The target was free methionine-R-sulfoxide reductase.

Target sequence: MTTDYSELANTIRALTHGETDTVALMATVACEVHHSDDRFDWTGFYRVTAPEVLKIGPYQGGHGCLVIPFSKGVCGACATQKRVQLVGDVEAFPGHIACSSSTRSELVLPVVSGDGTLLGVFDIDSNQPDAFTERDAEALTAILNEVFAHAR

Starting minibinder sequence: GLKGMTAEELEKLFKKKFKKAMKLAKKNGDKKAIKKLKRREIVFEVLMQNAAFGQWKKAGFKNKDAYLAYTIKILINFLKKLLKKLEAQ

This is the structural model for those sequences.
Amino acid sequence: MTTDYSELANTIRALTHGETDTVALMATVACEVHHSDDRFDWTGFYRVTAPEVLKIGPYQGGHGCLVIPFSKGVCGACATQKRVQLVGDVEAFPGHIACSSSTRSELVLPVVSGDGTLLGVFDIDSNQPDAFTERDAEALTAILNEVFAHAR
Amino acid sequence: GLKGMTAEELEKLFKKKFKKAMKLAKKNGDKKAIKKLKRREIVFEVLMQNAAFGQWKKAGFKNKDAYLAYTIKILINFLKKLLKKLEAQ
């Protein structure tokens, strides 16, 4: 199953046009991305709220971990490296934090404002193994860069 | 195209295409299309509320109608693509 990322980007742009509030942007992006593809079983943001600390932000799906240090999990690796983490098998990922026992694969992307500040990470979990591709990562990165360019 | 259409004309076109798409999705038994259509109807209503609350000013549009014309065209393009898929089934 393949998400039409141009349609997704256009819808998110329409909903967020003129908005700069980070929480509103995160809530809107999480909602639209989560419901765009049956592969996405949990979709949400973790925000940088203190040095090397991620705390749960807006999300869709079941409950997630409230706090993730940069030293732990796929989200922590993403925040530390400021680089996309594409994990086909979470059980093979060293230091994986199992916030949900049903998660099999995970895609985590850094969320960077236009001035270069790391605002947090965008985390998508799938209950399907090897659910994500480089195409997903590229398309979602482009959406995040556009949406959060002027986030405050 | 949609070039030159007023916000009022675009609203009517959205509603017409939405009704056609929903009718066809139900006829086809396409539950995924029905779900997508319901979500896009919600997006349409959110855009109307955003316009009423002045979002067009924040987005830099000259007036509410310009904002609505821009945003509704995006939804109509979604409906056109979905209709093609439903008609091919």

All structures and binding outcomes described here were predicted by computation, and none was measured in an experiment.

## Trial 1: L47F

The mutation L47F, in helix 2 of the binder, was predicted to be neutral. L47 had rested against the target's L15, and the larger phenylalanine reached both A14 and L15. The binder's Y70 also gained contact with A14, but its T71 and I74 lost theirs, and its V43 left L15. The ring seemed to redistribute hydrophobic packing without improving it. The starting design remained the running best.

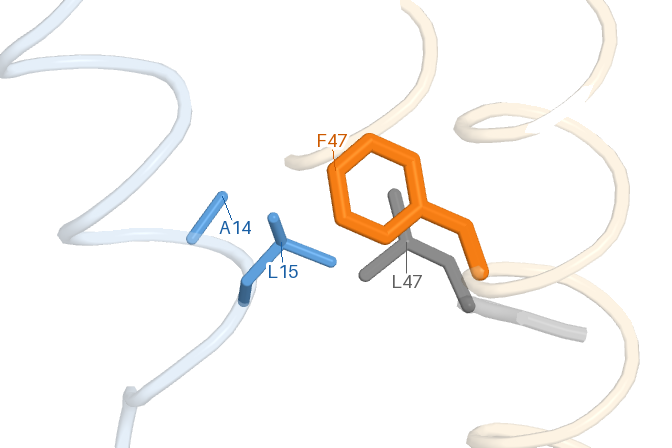
L47F beside target residues A14 and L15, with the old side chain in gray, the new one in orange and the target's residues in blue. Dashes in these pictures mark polar contacts in a single prediction; the text follows the consensus of the predictions, so the two can differ.

## Trial 2: T71L

In helix 4, T71L was predicted to be deleterious. T71 had packed against the target's A14, whereas the variant could not be placed on the target with confidence. Leucine is longer than threonine and may have crowded a close approach to the target helix. The mutation was dropped.

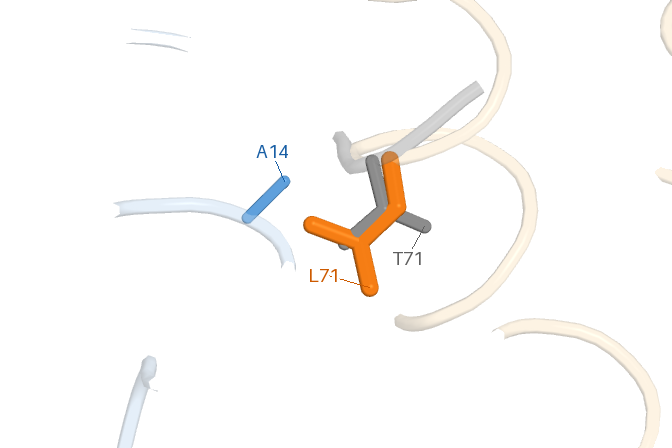
T71L next to the target's A14.

## Trial 3: A59H and I74N

Combining A59H in helix 3 with I74N in helix 4 was predicted to be deleterious. A59 had lain against the target's H17, and I74 against its N10 and A14, but the variant had no reliable pose to compare. Extra bulk at 59 or a polar amide in place of hydrophobic I74 could each have been responsible. Neither was kept.

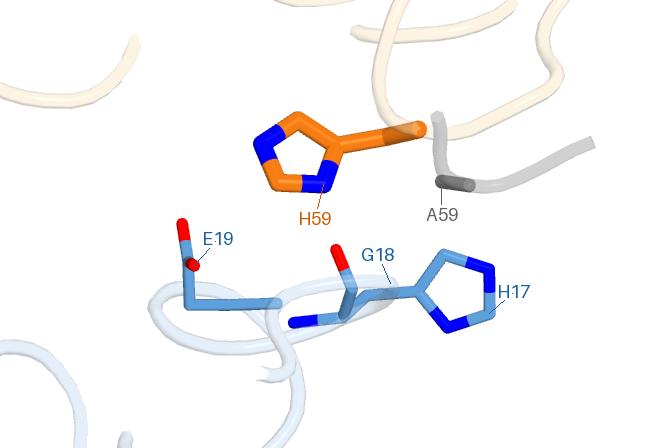
A59H with the target's H17, G18 and E19.

## Trial 4: R39V and Y67L

The pair R39V in helix 2 and Y67L in helix 4 was predicted to be strongly deleterious. R39 had formed a salt bridge with the target's E32 and leaned on its H35, while Y67 had only grazed its A14. The variant's binding geometry was uncertain. Short, uncharged valine cannot make that salt bridge, which offered one explanation, although Y67 might also have supported the binder's own fold. The running best was unchanged.

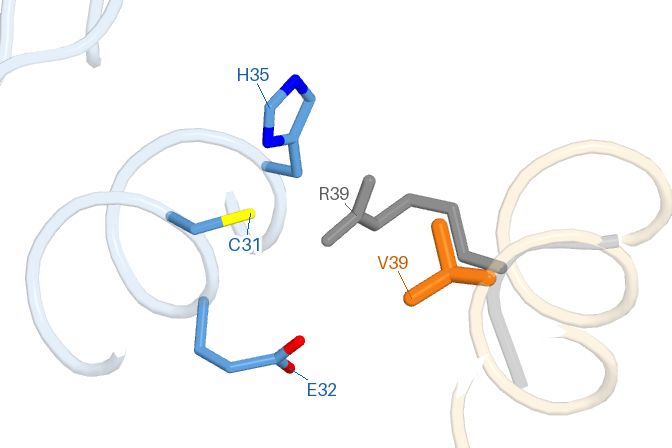
R39V near the target's C31, E32 and H35, with the variant laid onto the earlier design's pose.

## Trial 5: R39E and F78Q

R39E, made together with F78Q in helix 4, was predicted to be strongly deleterious. No dependable pose emerged. Glutamate at 39 would have put a negative charge where arginine had paired with the target's acidic E32, making repulsion plausible. F78 had made only marginal contact with the target's E7, but losing its aromatic ring could have contributed too. Both mutations were discarded.

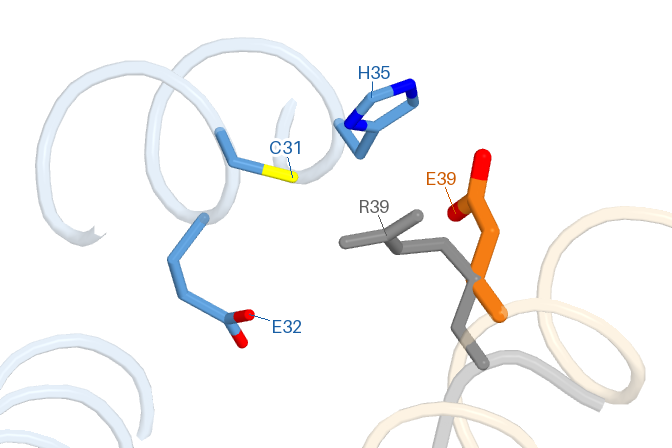
R39E alongside the target's C31, E32 and H35.

## Trial 6: R40K

R40K, in helix 2, was predicted to be beneficial. Arginine had packed against the target's T11 and formed a salt bridge with its E32. Lysine kept the T11 contact but paired with the target's E7 instead. Elsewhere, the binder's K81 lost its own bridge to E7, and its L47 gained packing against the target's A14.

Both side chains are positive, so the benefit probably came from their different shapes and partners. With the binder's R39 already serving E32, position 40 may have been more useful facing E7. This variant became the running best.

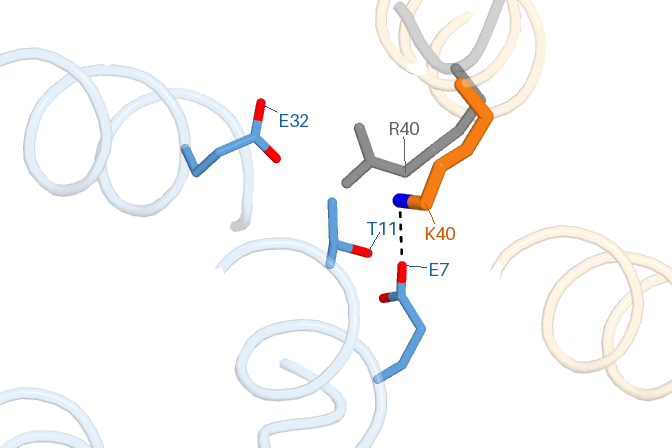
R40K among the target's E7, T11 and E32.

## Trial 7: I74V

The helix 4 mutation I74V was predicted to be beneficial. Valine touched the same target residues as isoleucine, N10 and A14, so the contacts did not explain the gain. It preserves the branched, hydrophobic character with one carbon fewer, and may simply have fitted more comfortably. The running best now carried R40K and I74V.

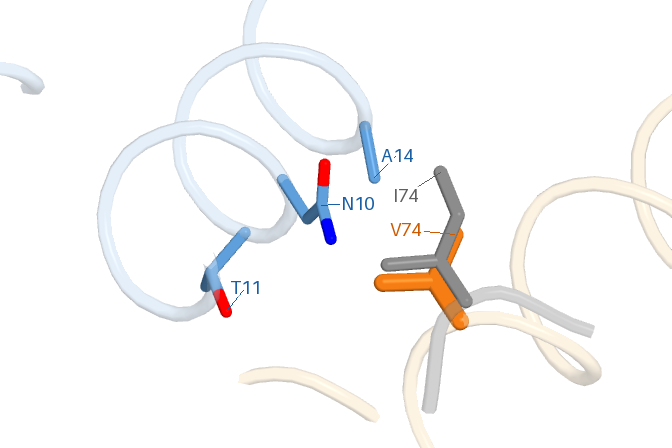
I74V with the target's N10, T11 and A14.

## Trial 8: R39T and A59N

Together, R39T and A59N were predicted to be strongly deleterious. In the running best, R39 bridged to the target's E32 and both packed against and hydrogen-bonded to its H35, while A59 sat against its H17. The variant could not be positioned reliably. Threonine lacks arginine's reach and charge, and asparagine is larger and more polar than alanine, so either site could have suffered. Neither mutation was carried forward.

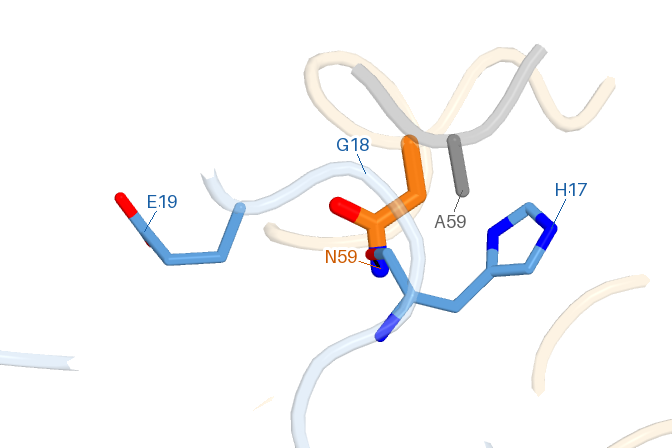
A59N beside the target's H17, G18 and E19.

## Trial 9: K32S

K32S, in helix 2, was predicted to be neutral. Lysine and serine alike only brushed the target's M1. This position appeared to lie at the rim of the interface, where length and charge mattered little. The running best retained K32.

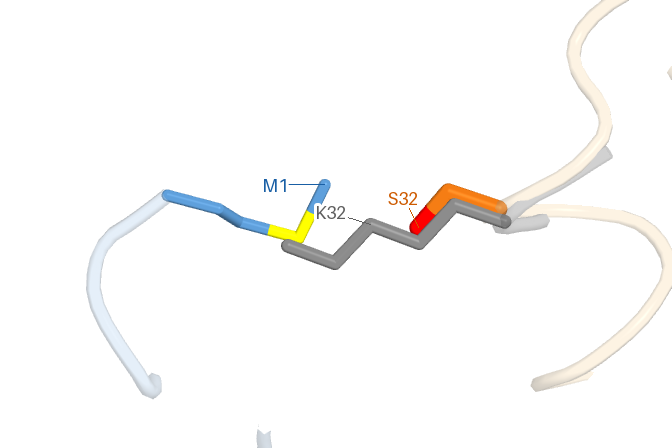
K32S near the target's M1.

## Trial 10: K40R and N50M

Pairing the reversion K40R with N50M, also in helix 2, was predicted to be deleterious. Arginine returned to the target's E32, giving up lysine's salt bridge with E7 and its packing on T11. Methionine at 50, like asparagine, scarcely reached the target's L15. The binder's V46 also lost contact with L15, and its L47 with A14. The result agreed with the preference for lysine in trial 6, although an effect of N50M could not be excluded. Both were set aside.

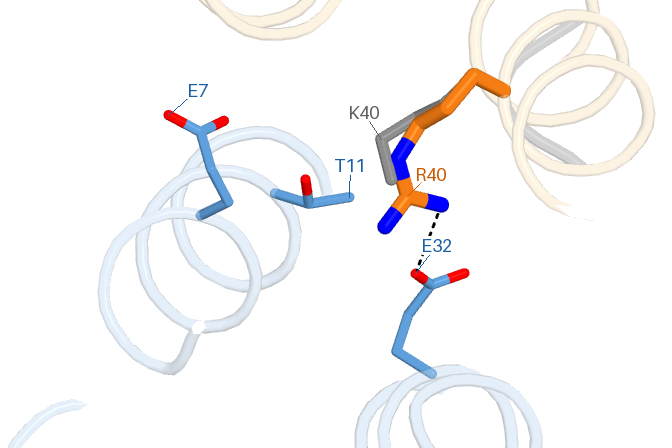
K40R with the target's E7, T11 and E32.

## Trial 11: A59H

On its own, A59H was predicted to be strongly deleterious. Alanine had packed only against the target's H17. Histidine contacted both H17 and G18 and hydrogen-bonded to the G18 backbone, while the binder's Q55 lost its hydrogen bond to the H17 backbone.

Added contacts therefore did not guarantee a better design. A likely reading was that a small residue let helix 3 settle closely against this target loop, which also fitted the paired mutations of trials 3 and 8. Alanine stayed.

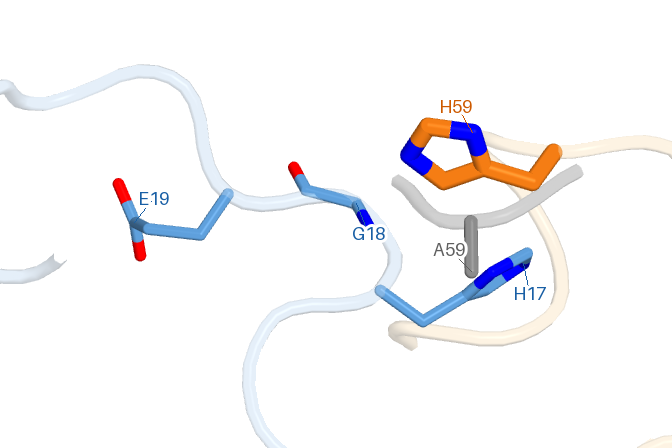
A59H next to the target's H17, G18 and E19.

## Trial 12: L47F

Repeated in the presence of R40K and I74V, L47F was again predicted to be neutral. Leucine and phenylalanine both packed against the target's A14 and L15. The binder gained a hydrogen bond from K40 to the target's T11, a salt bridge from K58 to its E19, and packing of Y70 on its A14. In exchange, the binder's V43, V46 and T71 lost their contacts with T11, L15 and A14, respectively. Gains and losses apparently cancelled, and the running best kept leucine.

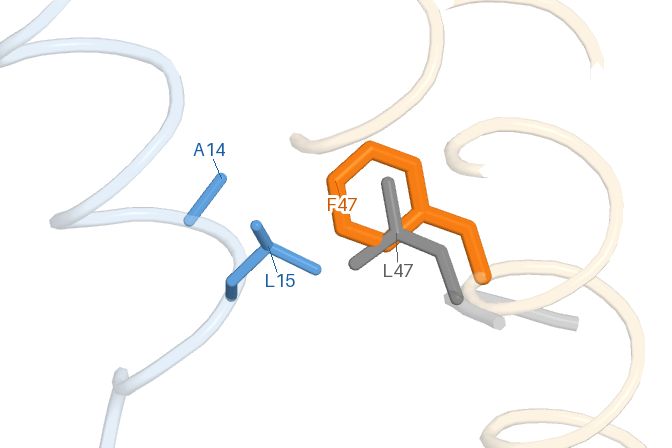
L47F with the target's A14 and L15.

## Trial 13: K40Y and I42S

The helix 2 mutations K40Y and I42S were jointly predicted to be deleterious. Tyrosine hydrogen-bonded to the target's E7 and packed against it, but lysine's salt bridge and T11 contact were gone. The binder's F78 gained contact with the target's N10, and position 42 had no consistent target contact before or after. An uncharged partner may have suited E7 less well, or serine may have destabilized the binder's helix. The pair was not retained.

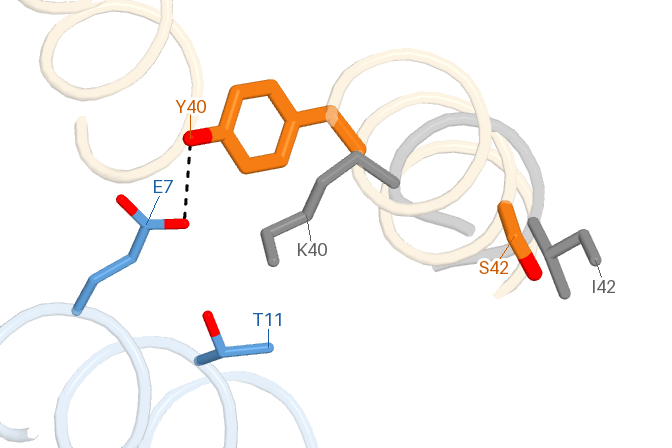
K40Y and I42S, shown with the target's E7 and T11.

## Trial 14: K58L

In helix 3, K58L was predicted to be deleterious. Both side chains made only glancing contact with the target's G18, leaving the result without a clear structural explanation. K58 had paired with the target's E19 in the starting design and in trial 12, so a loose electrostatic attraction might have been lost. Lysine remained in place.

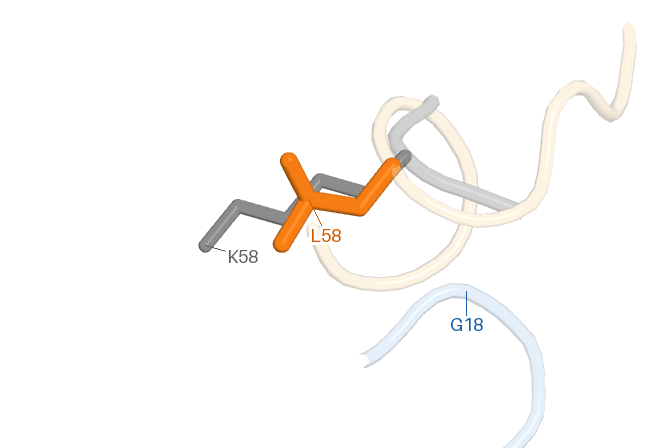
K58L beside the target's G18.

## Trial 15: L47F and N50R

L47F combined with N50R was predicted to be strongly beneficial. F47 packed against the target's A14 and L15, as leucine had. Whereas N50 had hardly reached L15, arginine hydrogen-bonded to its backbone. The binder also gained a hydrogen bond from the backbone of A59 to the target's H17, and packing of Y70 on its A14. It lost the contacts of V43 with T11 and V46 with L15, along with the bond from Q55 to the H17 backbone.

L47F alone had been neutral on the same running best, so adding N50R made the difference, although whether arginine needed F47 was untested. Its long side chain, tipped with hydrogen-bond donors, probably reached a backbone carbonyl that asparagine was too short for and to which methionine could not donate. Both mutations were kept.

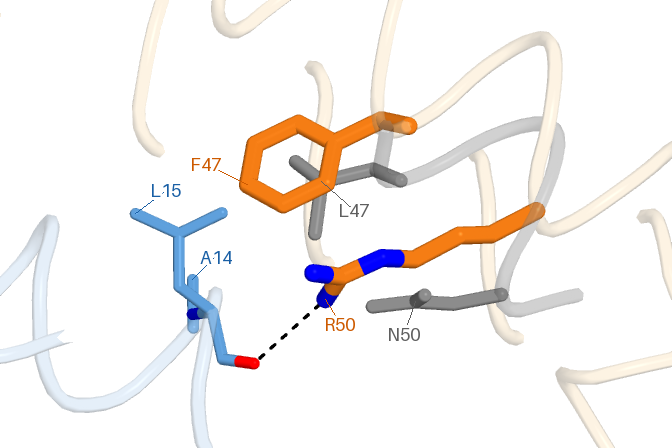
L47F and N50R with the target's A14 and L15.

## The resulting design

The best design overall carried R40K, L47F, N50R and I74V. It was predicted to be a large improvement on the start, and its interface was modelled with confidence.

Final sequence: GLKGMTAEELEKLFKKKFKKAMKLAKKNGDKKAIKKLKRKEIVFEVFMQRAAFGQWKKAGFKNKDAYLAYTIKVLINFLKKLLKKLEAQ

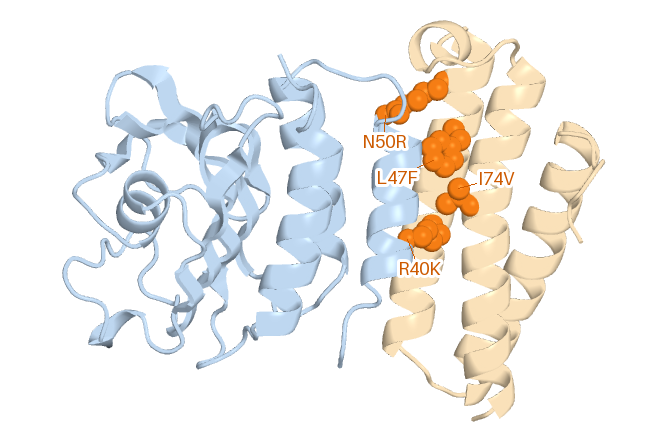
The whole final complex, with the target in pale blue, the binder in pale orange and the side chains that differ from the start as orange spheres.

The predictions favored a hydrophobic center over the target helix bearing N10, A14 and L15, supplied by the binder's V43, F47, Y70 and V74. Valine was preferred to isoleucine at 74, while leucine and phenylalanine did about equally well at 47. Beside this patch, they favored a long hydrogen-bond donor, arginine, at 50 to reach the backbone of the target's L15. A small alanine suited position 59, which met the target's H17 along with the binder's F61 and Y70.

Around that center, the predictions favored positive side chains facing the target's acidic residues. The binder's K35, R39, K40 and K81 paired with the target's D38, E32, E7 and D4, respectively, and lysine was preferred to arginine at 40. The changes to avoid were a larger residue at 59 and leucine at 58 or 71. Replacing R39 also looked risky: every variant lacking it was predicted to be much worse, though each carried a second mutation.